Q: The target is a DUF3347 domain-containing protein from Algoriphagus: MRKSIFLIIGFFNFAFCFGQSDYVILSDQKRIDELISSKNIVEKSAKTVNLTKKEINLLEKLLKQSIDNYNDKLSESSKNYGRSEQFIELYQIKELKNYMVQYVPYLNDEGQKEVWINGFCNHAEPNWKTQIIYYLDGGNCVFNIRINLTTKKCLSIKTNNIA

The starting design is an 88-residue minibinder: MDDEKALRELFKEFEEIKEKMKKSGAEELKEEAEELFEEVKKEYDAYEENGGDVDPKEAVDHFQFGLFNLQQQVENYEEEKREKKKKK

Predicted complex (target, then binder):
């Protein structure tokens, strides 16, 4: 007799997803007005909007895609100017699981949903679920991304400089 | 490439980016571009003033990363303008 205990292992693919970043959605006009005032978005009449679950799933896909494209371009730029791999290490955006992420969704002037995304690696910010956390430096510990959910385009992506 | 040659290439790229900003109408980015230039110029002038005691590599890295970010913003501005022309 044989105790073959193996069997059904095809369901653990969903375990990969537990490495997703912690995120919050800040759907209110005050956060949008702050982003306009700080010139983080260009839409001067942007209005608050909610995201559906389907839109969040699309956003997460587009976010990863935008990060991968950014990191590829950074690597190419570094090679063009003969920069070290330590330079890439300081400025590439790391895996999303390393970040706390804030989504600020809004409607642009054409009625399309866009999302301003703030990622940061510091967990010591107690108000991050209600207030945008602003950093002036910190290199790849901070990133900002804007995505249009209708066109599926990355509108902007950057990290901070090192202090 | 040595750091002095890298700086010359980066200043040339900066001029190209300024031309792209004019053509695309991305004048909102002009202040950010000039601020980057002034920061890097300060670093280079400090290097010259101290007889090379300051490592010029840091100025090169600062400028390259700043221009990379600026280039991405300009390209995003151009793409956004193209999407608006399509009239969804």
């Amino acid at each position: 007799m044989r105790k073959s205990i193996f069997l059904i292992i095809g369901f653990f693919n969903f375990a990969f997803c537990f490495g997703q970043s912690d995120y919050v959605i800040l759907s209110d006009q005050k956060r949008i007005d702050e982003l306009i005032s700080s010139k983080n978005i260009v839409e001067k009449s942007a209005k608050t909007v909610n995201l559906t679950k389907k839109e969040i799933n699309l956003l997460e896909k587009l976010l990863k895609q935008s990060i991968d494209n950014y990191n590829d371009k950074l690597s190419e730029s570094s090679k063009n100017y003969g920069r070290s791999e330590q330079f890439i290490e300081l400025y590439q955006i790391k895996e999303l699981k390393n970040y706390m992420v804030q989504y600020v969704p809004y409607l642009n002037d054409e009625g399309q949903k866009e999302v301003w995304i703030n990622g940061f690696c510091n967990h010591a910010e107690p108000n991050w679920k209600t207030q945008i956390i602003y950093y002036l430096d910190g290199g790849n510990c901070v990133f900002n991304i804007r995505i249009n959910l209708t066109t599926k385009k990355c509108l902007s992506i950057k990290t901070n400089n090192i202090a | 490439m040595d750091d002095e040659k890298a700086l010359r290439e980066l200043f040339k790229e900066f001029e190209e980016i300024k031309e792209k900003m004019k053509k695309s109408g991305a004048e909102e980015l002009k202040e950010e571009a000039e601020e980057l230039f002034e920061e890097v110029k300060k670093e280079y002038d400090a290097y010259e003033e101290n007889g090379g005691d300051v490592d010029p590599k840091e100025a090169v890295d600062h400028f390259q990363f700043g221009l990379f970010n600026l280039q991405q913003q300009v390209e995003n501005y151009e793409e956004e303008k193209r999407e608006k022309k399509k009239k969804k």

How does it sit?

A: The structures and binding effects here are all computed, and none has been tested experimentally. The binder's third helix makes most of the contacts. Its Q64, F65 and F68 meet a helical target surface that includes L74, S77, Y81 and F87, while its N69 and N76 hydrogen-bond to a target strand. The binder's first helix reaches target Y81, and its acidic residues pair with target K73, R83 and K153. This design is the first reference, and all swaps are in the binder.

Q: What do M1V, D61W and Q72D do together?

A: The predicted effect is neutral. W61 gives up a salt bridge to target R83 and contact with F87, instead hydrogen-bonding to S84 and lying against Q86 and L90. D72 pairs with target K73, and V1 has no steady partner. The pose shifts and binder E13 takes over pairing with R83, so gains may offset losses.

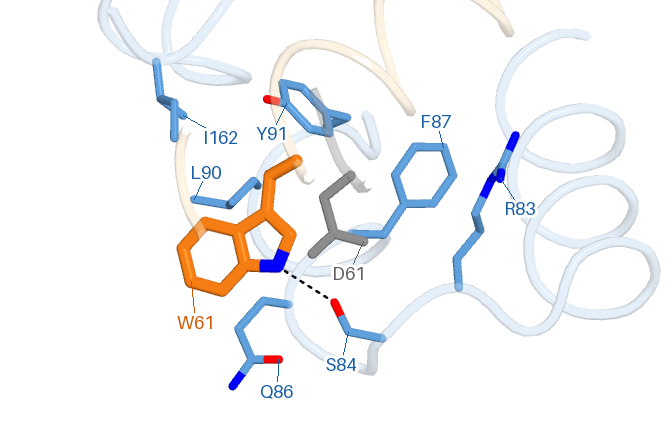
D61W near target R83, S84, Q86 and L90, with the old side chain gray, the new one orange and target residues blue. Only one of the repeated predictions is pictured each time, with dashes for its possible hydrogen bonds; a bond that most other predictions lack is treated as absent in the text.

Q: And D61N alone?

A: Predicted binding hardly changes. The uncharged amide hydrogen-bonds to target S84 and Q86, and the pose again shifts, with binder E13 meeting R83. The salt bridge from position 61 seems replaceable.

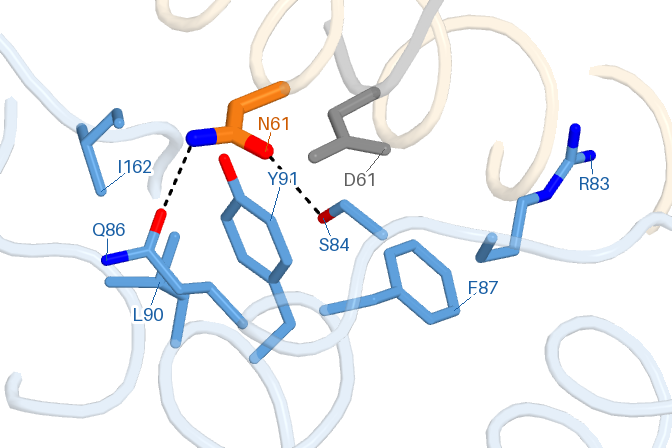
D61N with target R83, S84, Q86 and L90.

Q: What about E9D, E13V and N69Q?

A: Their predicted effect is also neutral. The longer Q69 hydrogen-bonds to target Y70 and T159 and touches K158. However, V13 cannot keep the hydrogen bond to target Y81, and D9 falls away from that ring. The starting design remains the reference.

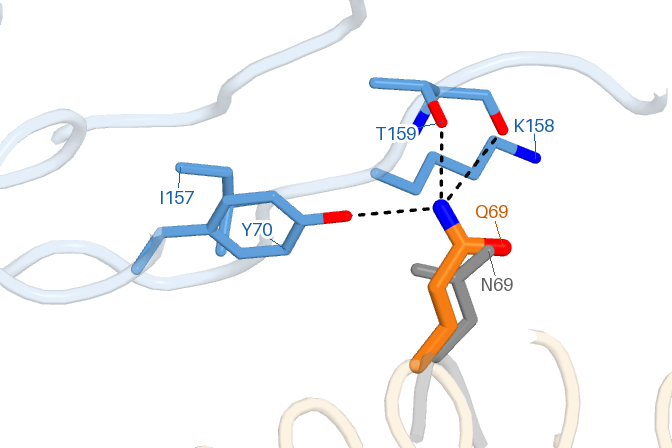
N69Q with target Y70, K158 and T159.

Q: How do F68I and Q72W fare?

A: The predicted effect is negative. F68 lay against target Y70, K73, L74 and S77, and Q72 against K73. Losing a flat ring or adding a bulky neighbor could spoil that fit, but the variant has no reliable placement to inspect.

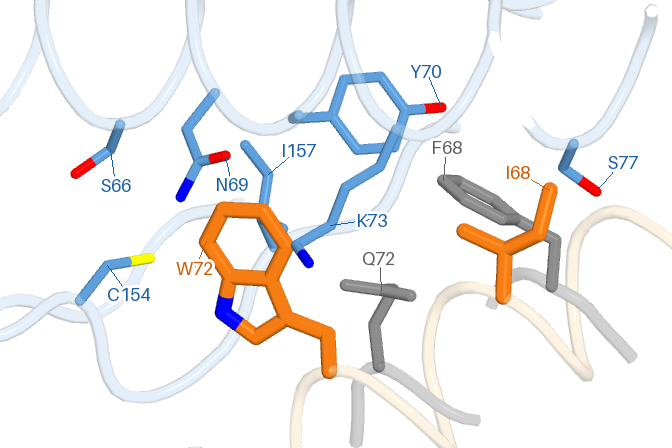
F68I and Q72W near target Y70, K73 and S77.

Q: What follows from A6F with E79D?

A: This pair has a negative predicted effect. A6 only grazed target Y81 and R83, while E79 paired with target K153. Phenylalanine might crowd the first site, or aspartate fall short at the second, though the pose is too uncertain to tell.

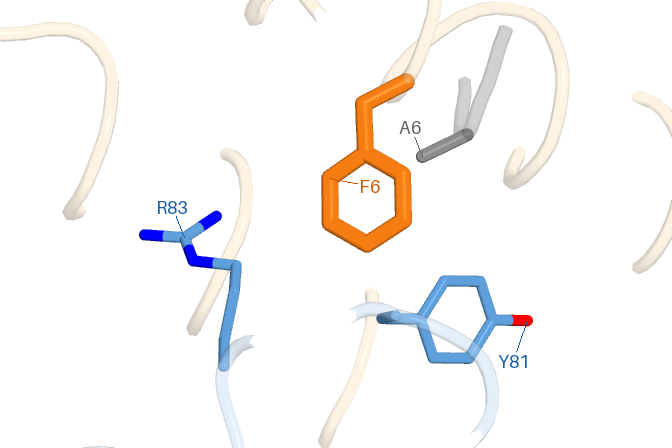
A6F beside target Y81 and R83.

Q: And F65V with F68G?

A: The predicted effect is strongly negative. F65 covered target F87 and Y91, and F68 the patch around L74. No dependable pose emerges, but removing both rings probably strips away much of the hydrophobic contact, and glycine may also loosen the helix.

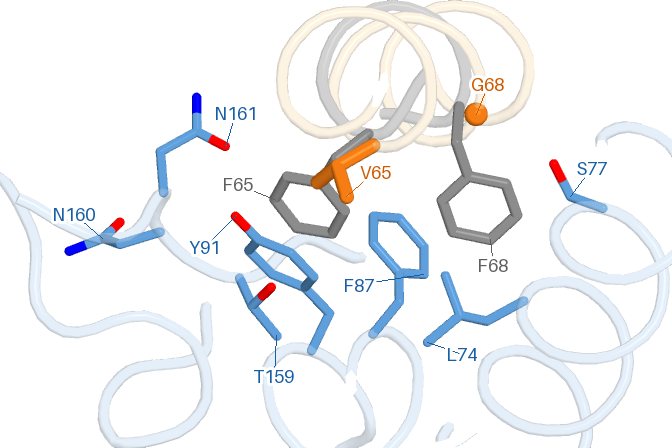
F65V and F68G laid onto the earlier design's pose, with target L74, S77, F87 and Y91.

Q: What about D3Y and Q72E?

A: They come out negative in the prediction. Tyrosine removes the charge that paired D3 with target R83, whereas glutamate could in principle suit target K73. With the placement uncertain, neither swap can be singled out.

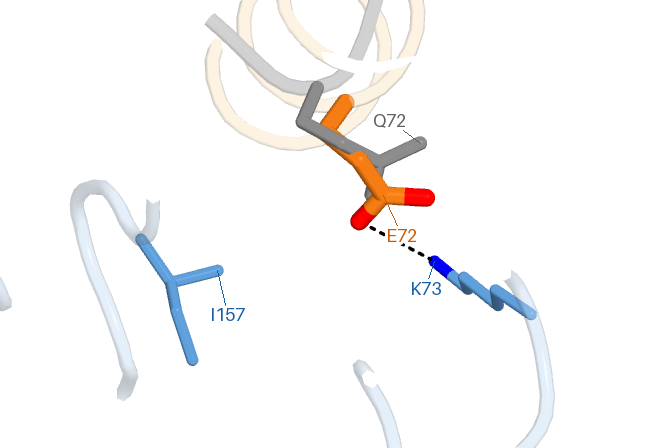
Q72E near target K73 and I157.

Q: Does Q72I alone change anything?

A: The predicted effect is negligible. Isoleucine rests against target K73 as glutamine did, although binder Q64 and N69 lose hydrogen bonds. Position 72 apparently need not be polar. The reference is still the starting design.

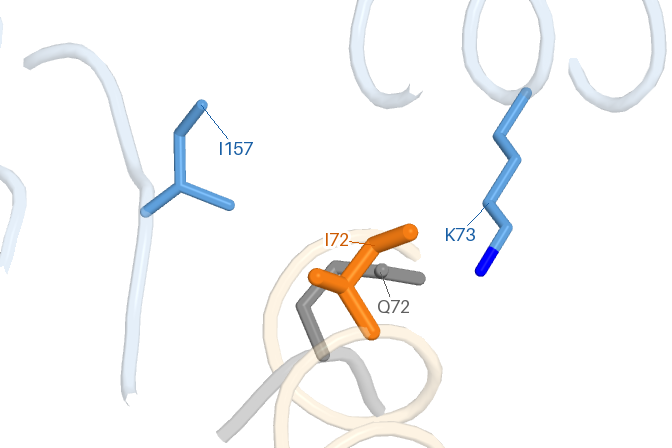
Q72I beside target K73 and I157.

Q: What does Q64F do?

A: The predicted effect is strongly positive, and this variant becomes the reference. Glutamine hydrogen-bonded to target S77 amid Y81, R83 and F87. Phenylalanine gives up that bonding but touches all these residues and adds target L74 and S78. Filling this largely nonpolar site with a ring seems worth more than the polar bonds.

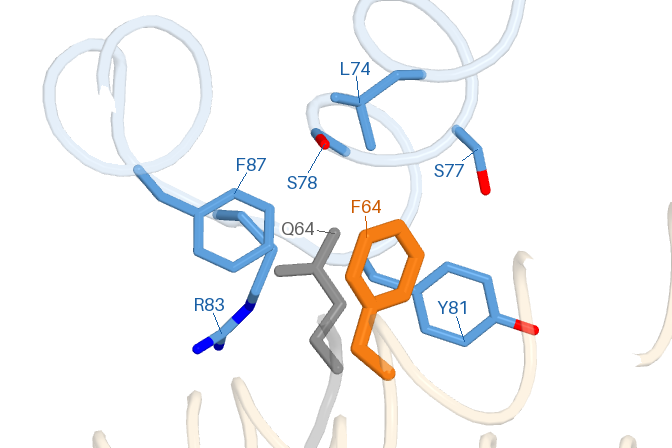
F64 replacing Q64 among target L74, S77, S78, Y81, R83 and F87.

Q: On that background, how do E9R, K57R and N69Q fare?

A: Together they have a positive predicted effect, and all are carried forward. R9 adds a hydrogen bond to target Y81, which E9 merely leaned on. Q69 lies against target K158, which asparagine only brushed. R57 sits near the like charge of target R83, hardly an obvious help. The new contacts may explain the gain, but no swap is isolated.

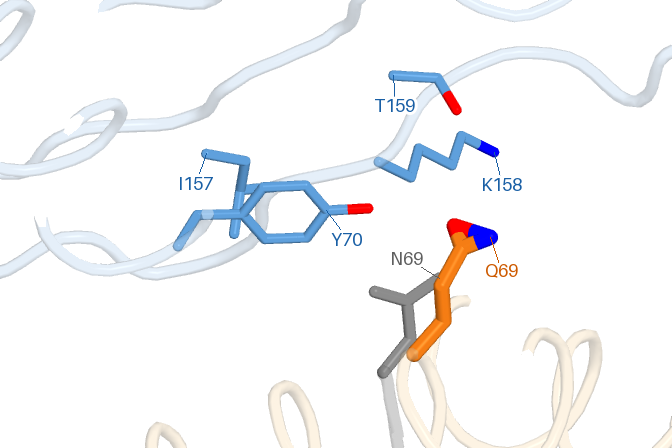
N69Q with target Y70, I157, K158 and T159.

Q: What about E27T and N76F?

A: The predicted effect is neutral, so neither is kept. Position 27 has no steady target contact either way. N76 touched target L155, while F76 spreads along the strand from C154 to I157. Broader contact brings no clear gain here.

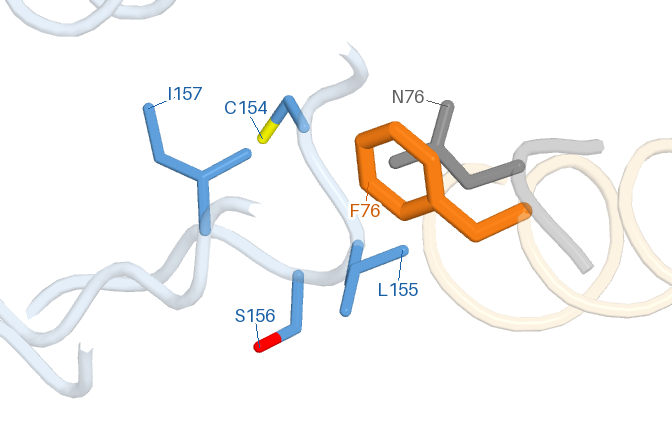
N76F along target C154, L155, S156 and I157.

Q: What happens with the reversal, F64Q?

A: The predicted effect is strongly negative, so F64 stays. Glutamine regains a hydrogen bond to the target's S77 backbone but loses contact with S78 and R83, and binder R9 loses its bond to Y81. This supports the ring's importance.

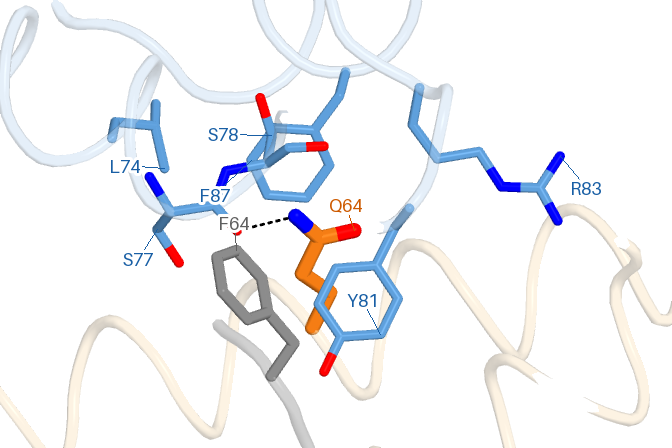
F64Q among target S77, S78, Y81, R83 and F87.

Q: And Q72V with N76F?

A: This time the predicted effect is positive, making a new reference. F76 again covers target C154 to I157. Position 72 trades a faint touch on target K73 for one on I157, and binder R9 gains a hydrogen bond to the target's N80 backbone. Since N76F was neutral alongside E27T, valine may help the ring settle, but its own slight contact explains little.

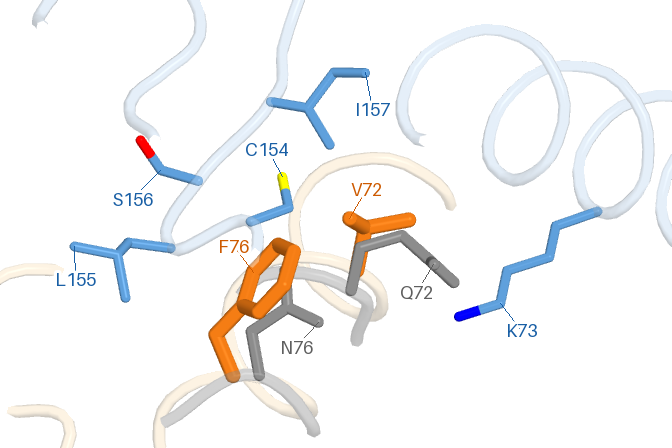
Q72V and N76F near target K73 and C154 to I157.

Q: How about F65M and E80W?

A: Their predicted effect is negative. M65 keeps the ring's contacts with target L74 and Y91 and adds F87, while position 80 has no steady partner before or after. The contacts do not explain the loss.

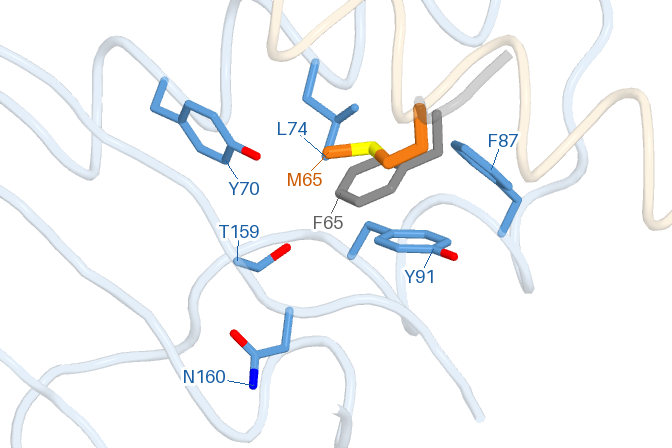
F65M with target L74, F87 and Y91.

Q: What does D3E do?

A: It leaves predicted binding about level and is not kept. Either acid forms the salt bridge with target R83, so the extra length seems unimportant.

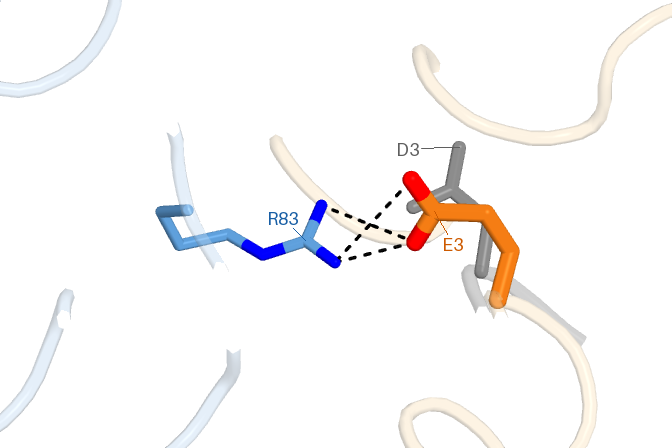
D3E beside target R83.

Q: And R57E, V60T and F65M?

A: The predicted effect is negative. E57 only skims target R83, as arginine did, and T60 rests against it as valine did. M65 again meets target L74, F87 and Y91. Both variants with methionine here fare worse, suggesting that a rigid ring fits better, though F65M never appears alone.

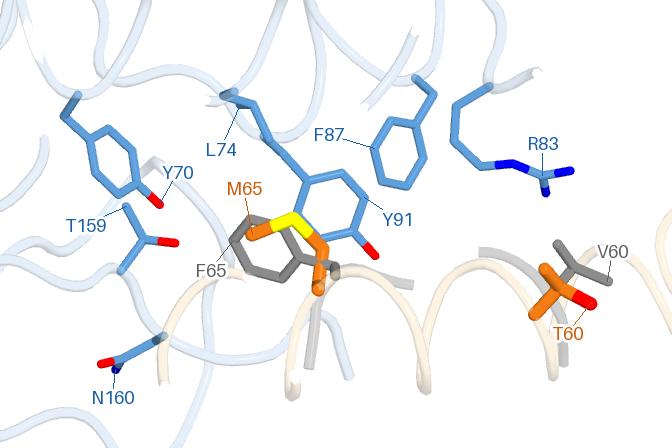
F65M and V60T near target L74, R83, F87 and Y91.

Q: Which design is best overall?

A: The one carrying E9R, K57R, Q64F, N69Q, Q72V and N76F, whose predicted binding is far better than the start's and whose modeled interface is confident: MDDEKALRRLFKEFEEIKEKMKKSGAEELKEEAEELFEEVKKEYDAYEENGGDVDPREAVDHFFFGLFQLQVQVEFYEEEKREKKKKK

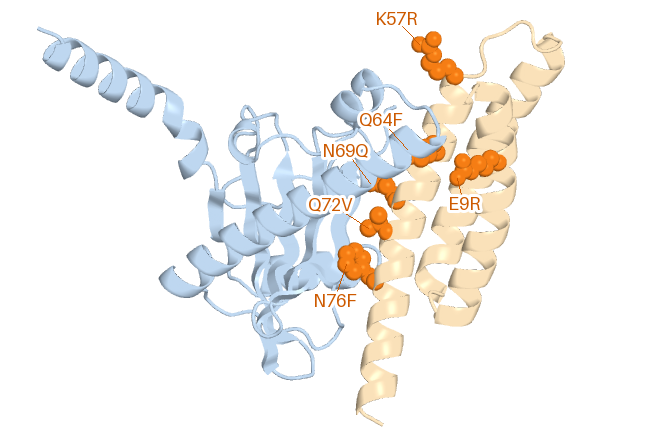
The final complex, with the target pale blue, the binder pale orange and side chains that differ from the start as orange spheres.

Q: What does this target want from a binder?

A: The predictions favor aromatic rings along the binder's third helix. The clearest case is F64, among target S77, Y81, R83 and F87. F65 and F68 extend the cover over target L74, Y91 and Y70, and F76 lies along the target strand, favored when paired with V72.

Around that core, the best design uses R9 and E13 to hydrogen-bond with target Y81, and Q69 with Y70 and T159. Acids at binder positions 3 and 61 meet target R83, E75 meets K73, and E79 and E83 meet K153. Positions 61 and 72 tolerate some variety.

The predictions argue against glutamine at 64 and, less directly, against replacing the rings at 65 and 68. They also caution against assuming that more contacts alone make a better design.